User: The target is a betaproteobacterial MerR transcriptional regulator: MTTLSIRQMARLSGLSAHTLRYYEDIGLIDPVARSSSGHRCYGEHDQRWIAFLLRLRATGMPIQDMLAYATLRRDGQQLDSVVRRQQMLQQHVLALENRLATLQDNLSVMRDKVAFYTGLASALQADAQPDSTGADHDQPSLPTRLEPPA

The starting minibinder is: MSLAERLHEELFLASPDDDFDDDGDDDGDDDYYSARVTLRNYRRIARRNPDLAPLVEEFIRALERELRAR

The predicted pose of the binder on its target:
């Protein structure tokens, strides 16, 4: 069983010590156990919980929703709490899936733009080459698949 | 944006200038040091943001008690 000091927890999590204290102050993290010397000891449960909180924050959950989730977590395995936590996470997953789909659509548009300008640049370079015998007959005449430039 | 979201952002905008990097002081009490930094940050936030001050005043008082007990 490995416990971490507040300095070690800050290094591991990437959070500042004052953010860790703030999370404890507002109840996002339960009060952290203390050693016989009075120093904070972040146990394995604390470390896993903090890692999960960081995922929620990184995926865009507002702090108020994170607090509501933390409050429900303290009720443990009571049915009402488990059901509400599942509902909150399901809503979050749906929001993430929507953002992922939108990002994938935007990426597809950007890839199409890259392909269009790659082809245009190649065509312009071929026309700019001092190749006097270029055969214009060979150029394809099917541009209808490409969207016009924005 | 709620007051809680604003407070959270203010804490992340506060410099992460915790001085844990002064490695020559192994006798330093990390909890004492972090308490002092946290108190300074809360006080700065309260001064610069009067509408957030009520959210942090209880925390300020608790930190003052913690530091006094040492």
């Amino acid at each position: 069983m490995t416990t971490l000091s507040i300095r070690q927890m800050a290094r591991l999590s990437g959070l500042s010590a004052h953010t860790l204290r703030y999370y404890e102050d507002i109840g996002l993290i339960d009060p952290v156990a203390r050693s016989s010397s009075g120093h904070r000891c972040y146990g394995e449960h604390d470390q896993r919980w903090i890692a999960f909180l960081l995922r929620l924050r990184a995926t865009g959950m507002p702090i108020q929703d994170m607090l509501a989730y933390a409050t429900l977590r303290r009720d443990g395995q009571q049915l009402d709490s488990v059901v509400r936590r599942q509902q909150m996470l399901q809503q979050h997953v749906l929001a993430l899936e929507n953002r992922l789909a939108t990002l994938q659509d935007n990426l597809s548009v950007m890839r199409d733009k890259v392909a269009f300008y790659t082809g245009l640049a190649s065509a312009l370079q071929a026309d700019a080459q001092p190749d006097s015998t270029g055969a214009d007959h060979d150029q394809p005449s099917l541009p209808t698949r490409l969207e016009p430039p924005a | 944006m709620s007051l809680a979201e604003r407070l959270h952002e203010e804490l992340f905008l506060a410099s992460p200038d915790d001085d844990f990097d002064d490695d020559g002081d192994d006798d330093g009490d990390d909890d004492y040091y972090s308490a002092r930094v946290t108190l300074r940050n809360y006080r700065r936030i309260a001064r610069r943001n009067p509408d957030l001050a009520p959210l942090v005043e209880e925390f300020i008082r608790a930190l003052e008690r913690e530091l006094r007990a040492r």

Where do they meet?

Advisor: The binder's three helices cover a mostly helical site. Helix 1 lies against target Y22, Y23, R57 and I63, while acidic residues on helices 2 and 3 meet target R7, R21 and R40. All structures and outcomes here are computed, not measured. Each variant is built on the best design so far, the template.

User: In helix 3, binder L63 grazes target R21 and binder E66 forms a salt bridge with it. Is binding better after L63K and E66A, or not?

Advisor: Not. It's predicted to be far worse, with no reliable pose. Removing an acid and adding a positive charge beside an arginine may both hurt.

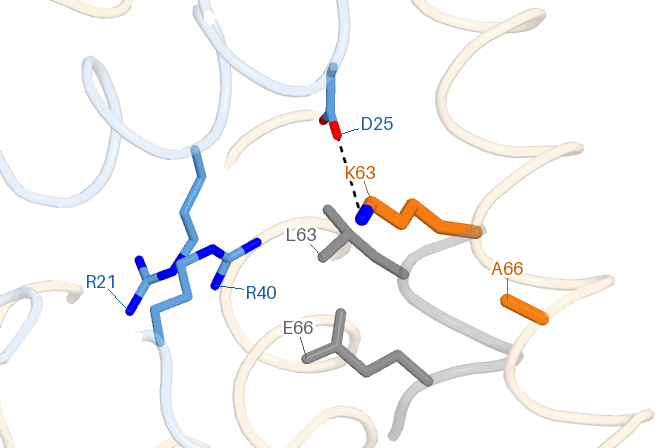
L63K and E66A near target R21, D25 and R40, with old side chains gray, new ones orange and target residues blue. These views use one predicted model apiece and draw its polar contacts as dashes; only those that persist from model to model count as bonds in the text.

User: Binder H8, in helix 1, touches target Y22 and I63 and hydrogen-bonds to Y23 and R57. Is H8I with E66A a downgrade?

Advisor: Yes, a large predicted downgrade, without a dependable pose. Neither replacement can make the original side chain's polar bonds, which may explain it.

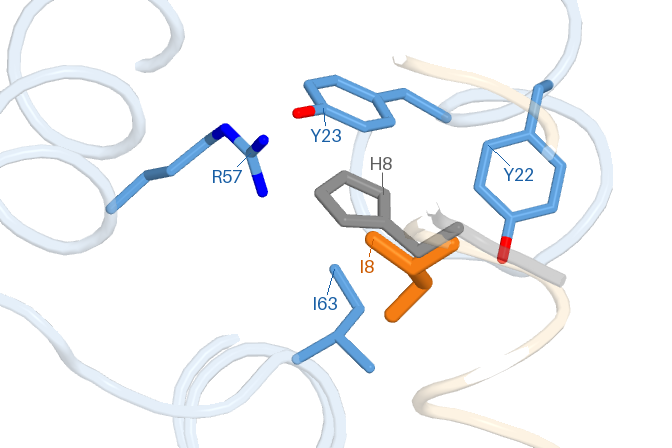
H8I overlaid on the earlier pose, with target Y22, Y23, R57 and I63.

User: Binder F12, in helix 1, rests against target L15, T19 and R57. How's binding affected by F12I?

Advisor: It isn't, really, in the prediction, so the template stays. Isoleucine reaches only target T19, suggesting that the ring is dispensable.

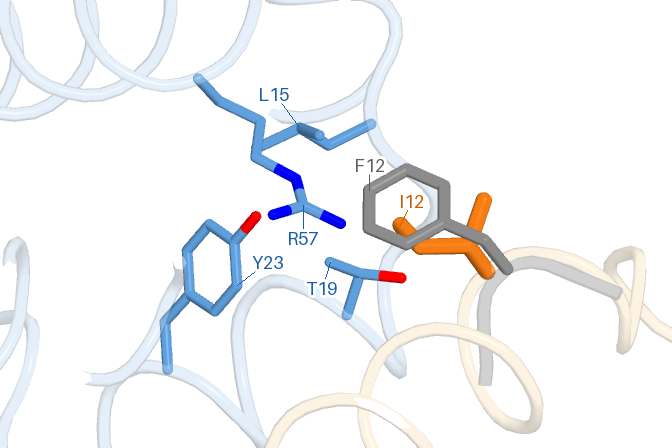
F12I beside target L15, T19, Y23 and R57.

User: Binder A62, in helix 3, has no stable target contact. What is the expected affinity change for A62G?

Advisor: None to speak of. Glycine makes no lasting contact either, and binder E5 loses its touch on target P62 at no apparent cost.

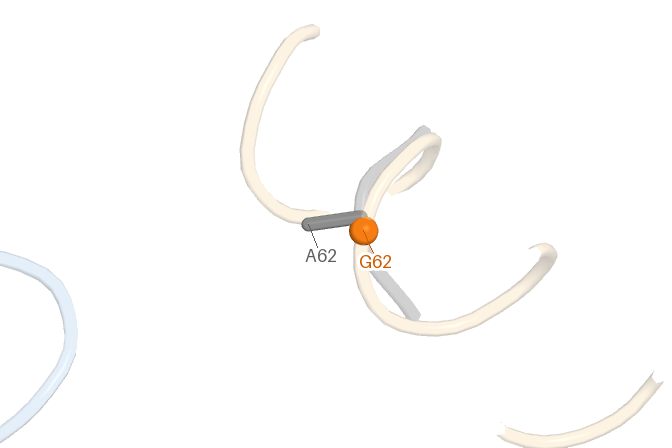
A62G, with no target residue close enough to draw.

User: Binder T38, in helix 2, lies against target H18 and R21. Is binding better after T38H plus H8A, which removes the hydrogen-bonding histidine?

Advisor: No, it's predicted to be much worse. No trustworthy pose emerges. Alanine may leave a gap, or the new histidine may crowd the target.

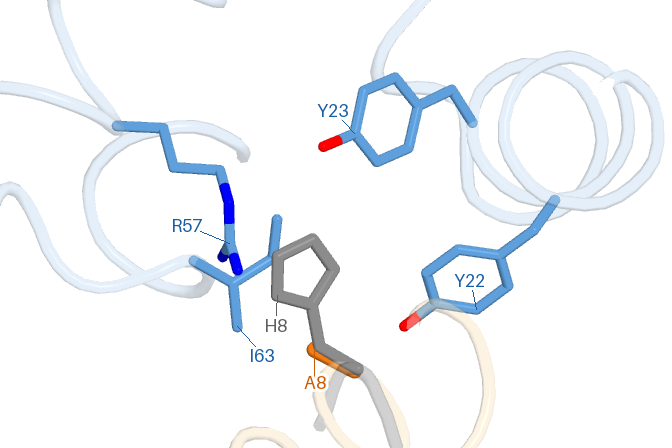
H8A overlaid on the earlier pose, with target Y22, Y23, R57 and I63.

User: Binder A4, in helix 1, touches target Q64, while binder E58, in helix 3, has no steady partner. Should A4Q with E58P be considered a downgrade?

Advisor: No, a predicted upgrade, and both mutations enter the template. Binder Q4 meets target I63, and binder P58 stays off the interface. Glutamine's reach may help, but the two effects can't be separated.

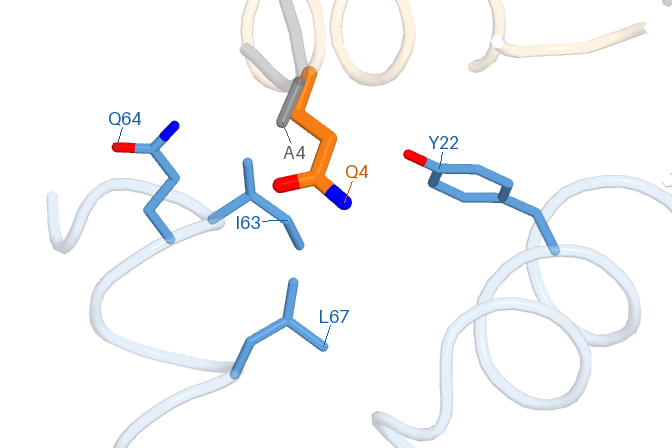
A4Q among target Y22, I63, Q64 and L67.

User: Binder D31, in helix 2, pairs with target R21 and R40, and binder H8 still bonds to target Y23. How's binding affected by H8L with D31F?

Advisor: Very negatively, in the prediction, and no pose is convincing. Both hydrophobic replacements probably leave polar partners unsatisfied.

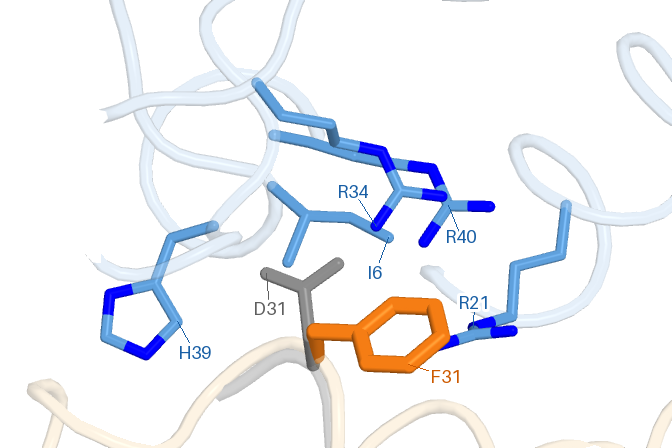
D31F overlaid on the earlier pose, with target I6, R21, R34, H39 and R40.

User: Binder N41, in helix 2, hydrogen-bonds to target H18. What is the expected affinity change for N41V?

Advisor: A large increase, and N41V joins the template. Valine rests against target H18. Nonpolar contact with that ring may be worth more than a hydrogen bond that competes with water.

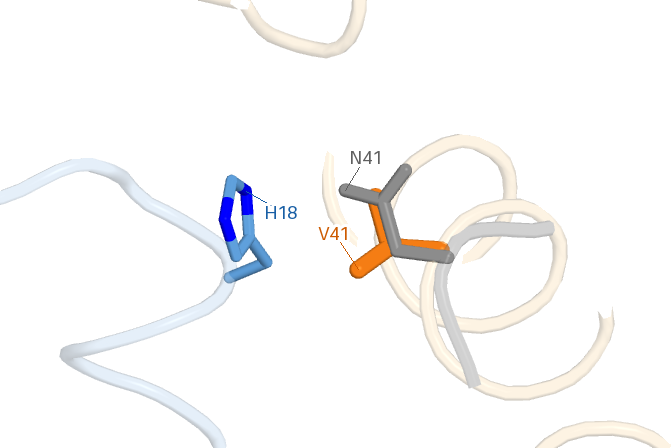
N41V beside target H18.

User: Binder F59, in helix 3, covers target Y22, D25 and I26, and binder L63 skims target R21. Is binding better after F59E and L63I?

Advisor: No, it's modelled as far worse. Neither new residue holds a contact, the binder shifts, and its Q4 and E5 leave target I63. Glutamate probably suits this largely hydrophobic patch poorly, especially beside acidic target D25.

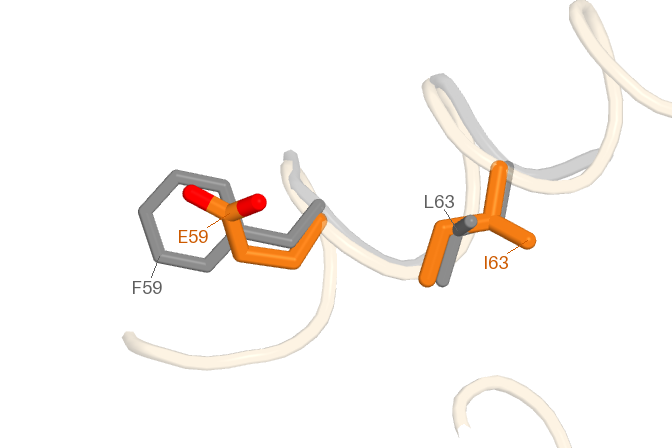
F59E and L63I, with the old binder overlaid on the new pose.

User: Binder H8 contacts target Y23, R57 and I63, and binder loop residue A14 brushes target H18. Is H8I with A14H a step down?

Advisor: Yes, a predicted downgrade. Binder I8 touches target Y22 and I63, while binder H14 still only brushes target H18. Losing the hydrogen bond to target Y23 is a plausible cause.

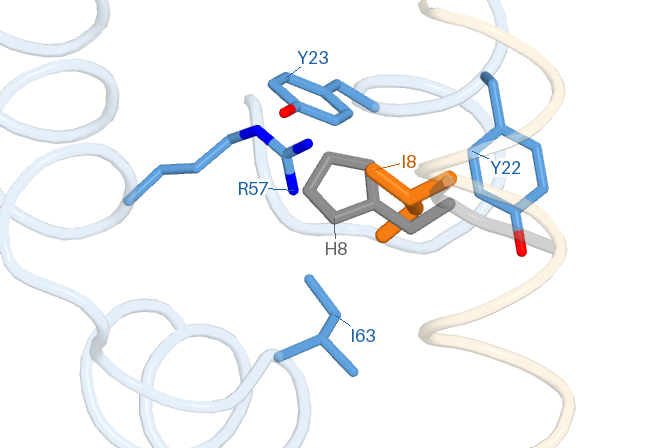
H8I among target Y22, Y23, R57 and I63.

User: In helix 2, binder S34 touches target I6 and hydrogen-bonds to R21, while binder V41 meets target H18. How's binding affected by S34F with V41F?

Advisor: Negatively, by a wide computed margin. Binder F34 lies against target A17 and R7, and binder F41 against target H18. Binder H8 and L11 lose hydrogen bonds to target Y23 and H18 respectively, so the added bulk may unseat helix 1.

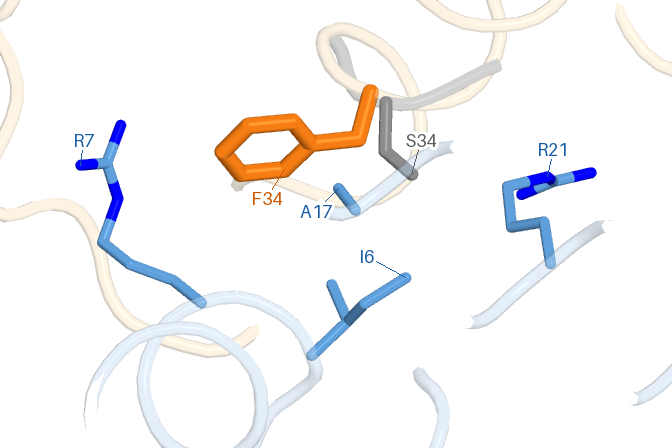
S34F near target I6, R7, A17 and R21.

User: Binder S2, ahead of helix 1, hydrogen-bonds to target Q64. What affinity change is expected for S2F with F59A, which removes the ring on target Y22, D25 and I26?

Advisor: A large decrease. Both positions lose contact, and the binder shifts, pulling its Q4 and E5 off target I63. The resemblance to the F59E variant suggests that the ring anchors the pose.

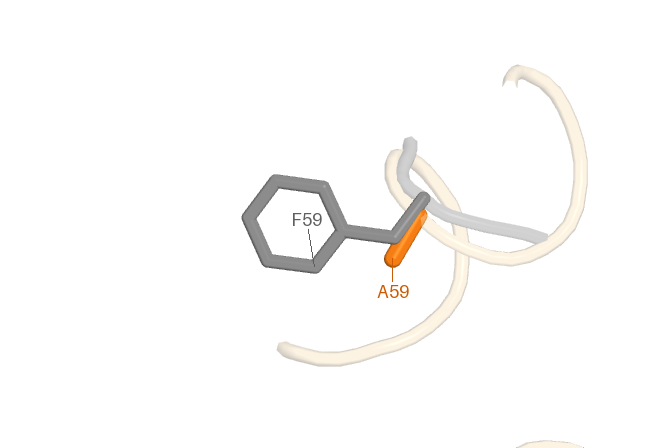
F59A, with the old binder overlaid on the new pose.

User: Binder F12 still meets target L15, T19 and R57, and binder T38 meets target H18 and R21. Is binding better after F12I and T38S, or not?

Advisor: Better, yes, as predicted, and both enter the template. Binder I12 keeps target R57, and binder S38 keeps target H18. Binder D29 gains a hydrogen bond to target H39, while binder Y42 leaves target Y22 and D25. Smaller side chains may let the helices settle differently. F12I was neutral on an earlier template, but T38S is untested alone.

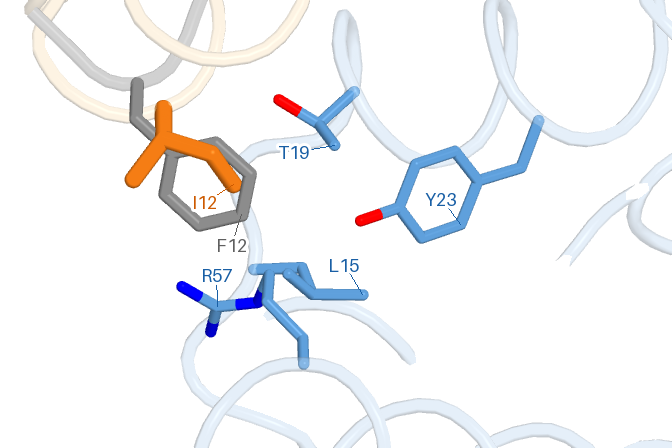
F12I with target L15, T19, Y23 and R57.

User: Binder loop residue D29 now bonds to target H39, and binder E66 still pairs with target R21. Is D29E with E66K a downgrade?

Advisor: Yes, a severe one in the prediction. Both contacts vanish, as does the salt bridge from binder D30 to target R7. Lysine probably repels target R21, and the longer glutamate may fit the loop poorly.

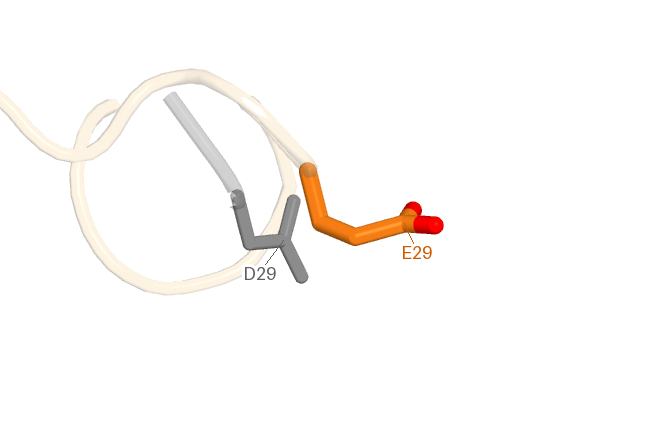
D29E, with the old binder overlaid on the new pose.

User: Binder I12 leans on target R57. How's binding affected by I12Y?

Advisor: Negatively, the prediction says. Tyrosine keeps that contact and adds target L15, so the contacts don't explain the loss. Its hydroxyl may be poorly accommodated.

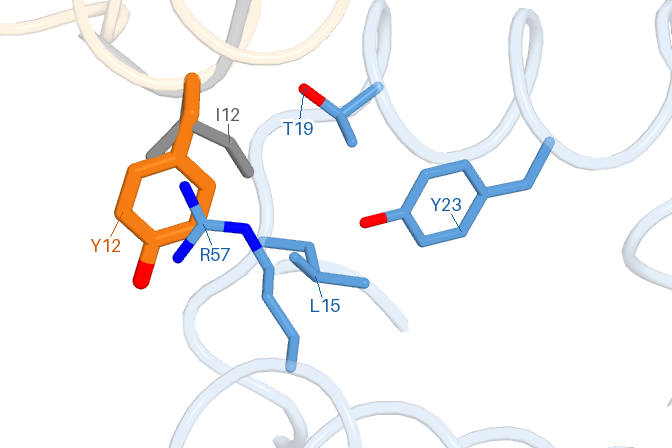
I12Y beside target L15, T19, Y23 and R57.

User: Binder E5, in helix 1, touches target P62 and I63 and hydrogen-bonds to the latter's backbone. What is the expected affinity change for E5N with E66Y, which replaces the acid facing target R21?

Advisor: A steep decrease, with no reliable pose. Asparagine may be too short to reach the backbone, and tyrosine cannot form the salt bridge.

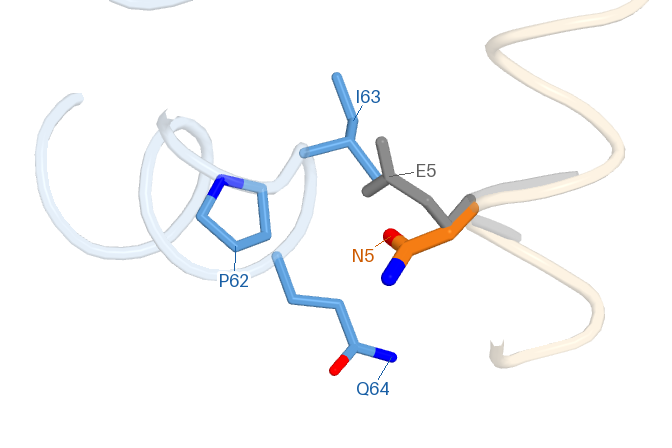
E5N overlaid on the earlier pose, with target P62, I63 and Q64.

User: Binder A14 grazes target H18, and binder F59 sits on target Y22, D25 and I26. Is binding better after A14G and F59P?

Advisor: No, it's predicted to be far worse, and the binder's placement is uncertain. Proline removes the aromatic surface and may distort helix 3, while glycine may loosen the loop.

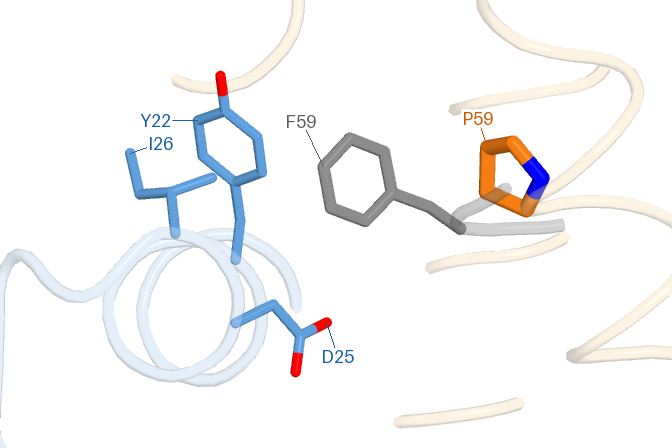
F59P near target Y22, D25 and I26.

User: Binder I12 touches target R57, and binder S34 hydrogen-bonds to target R21. Should I12F with S34F be considered a downgrade?

Advisor: Yes, a large predicted one. The pose shifts, bringing binder F12 against target Y23, R57, I63 and M66, and binder F34 against target A17 and R21. Binder Q4 loses its contact with target I63, and binder E5 its hydrogen bond there. Earlier templates tolerate F12, so bulk at position 34 is the likelier cause.

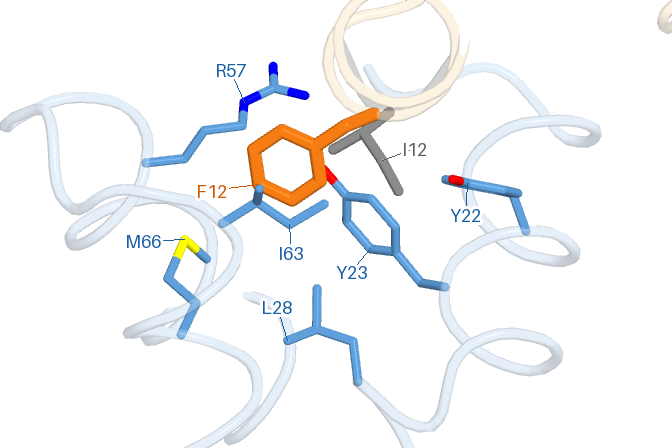
I12F, with the old binder overlaid on the new pose near target Y22, Y23, R57, I63 and M66.

User: Which design comes out best, and what does this target want?

Advisor: The best carries A4Q, F12I, T38S, N41V and E58P: MSLQERLHEELILASPDDDFDDDGDDDGDDDYYSARVSLRVYRRIARRNPDLAPLVEPFIRALERELRAR

It is predicted to bind far better than the start, with a confidently modelled interface.

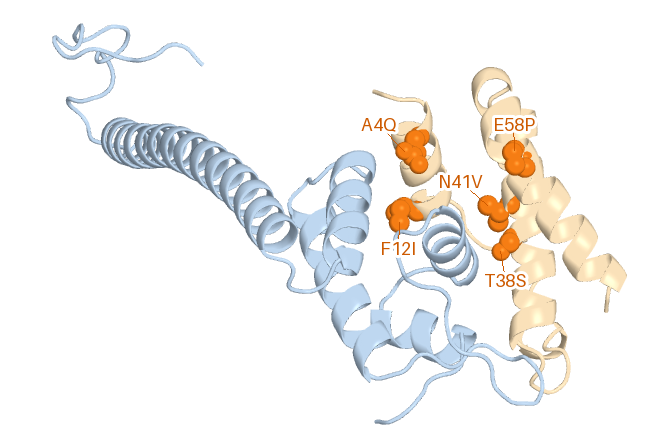
The final complex, with the target pale blue, the binder pale orange and the mutated side chains as orange spheres.

The predictions favor acids facing the target's arginines: binder D30 at target R7, binder D31 at target R40, and binder E66 at target R21. They also favor histidine at binder position 8 for its hydrogen bond to target Y23, binder Q4 and E5 against target I63, and phenylalanine at binder position 59 over target Y22 and I26. Most of this rests on modelled contacts and paired mutations, so individual contributions are uncertain.

The clearest single gain is valine at binder position 41, a compact hydrophobic side chain against target H18. Small serines suit binder positions 34 and 38, and isoleucine suffices at 12.

The predictions disfavor tyrosine at binder position 12 and variants that put a ring at 34, remove the acid at 66, or replace binder H8 or F59. Extra contacts from a larger side chain appear to be worth little when they displace the rest of the interface.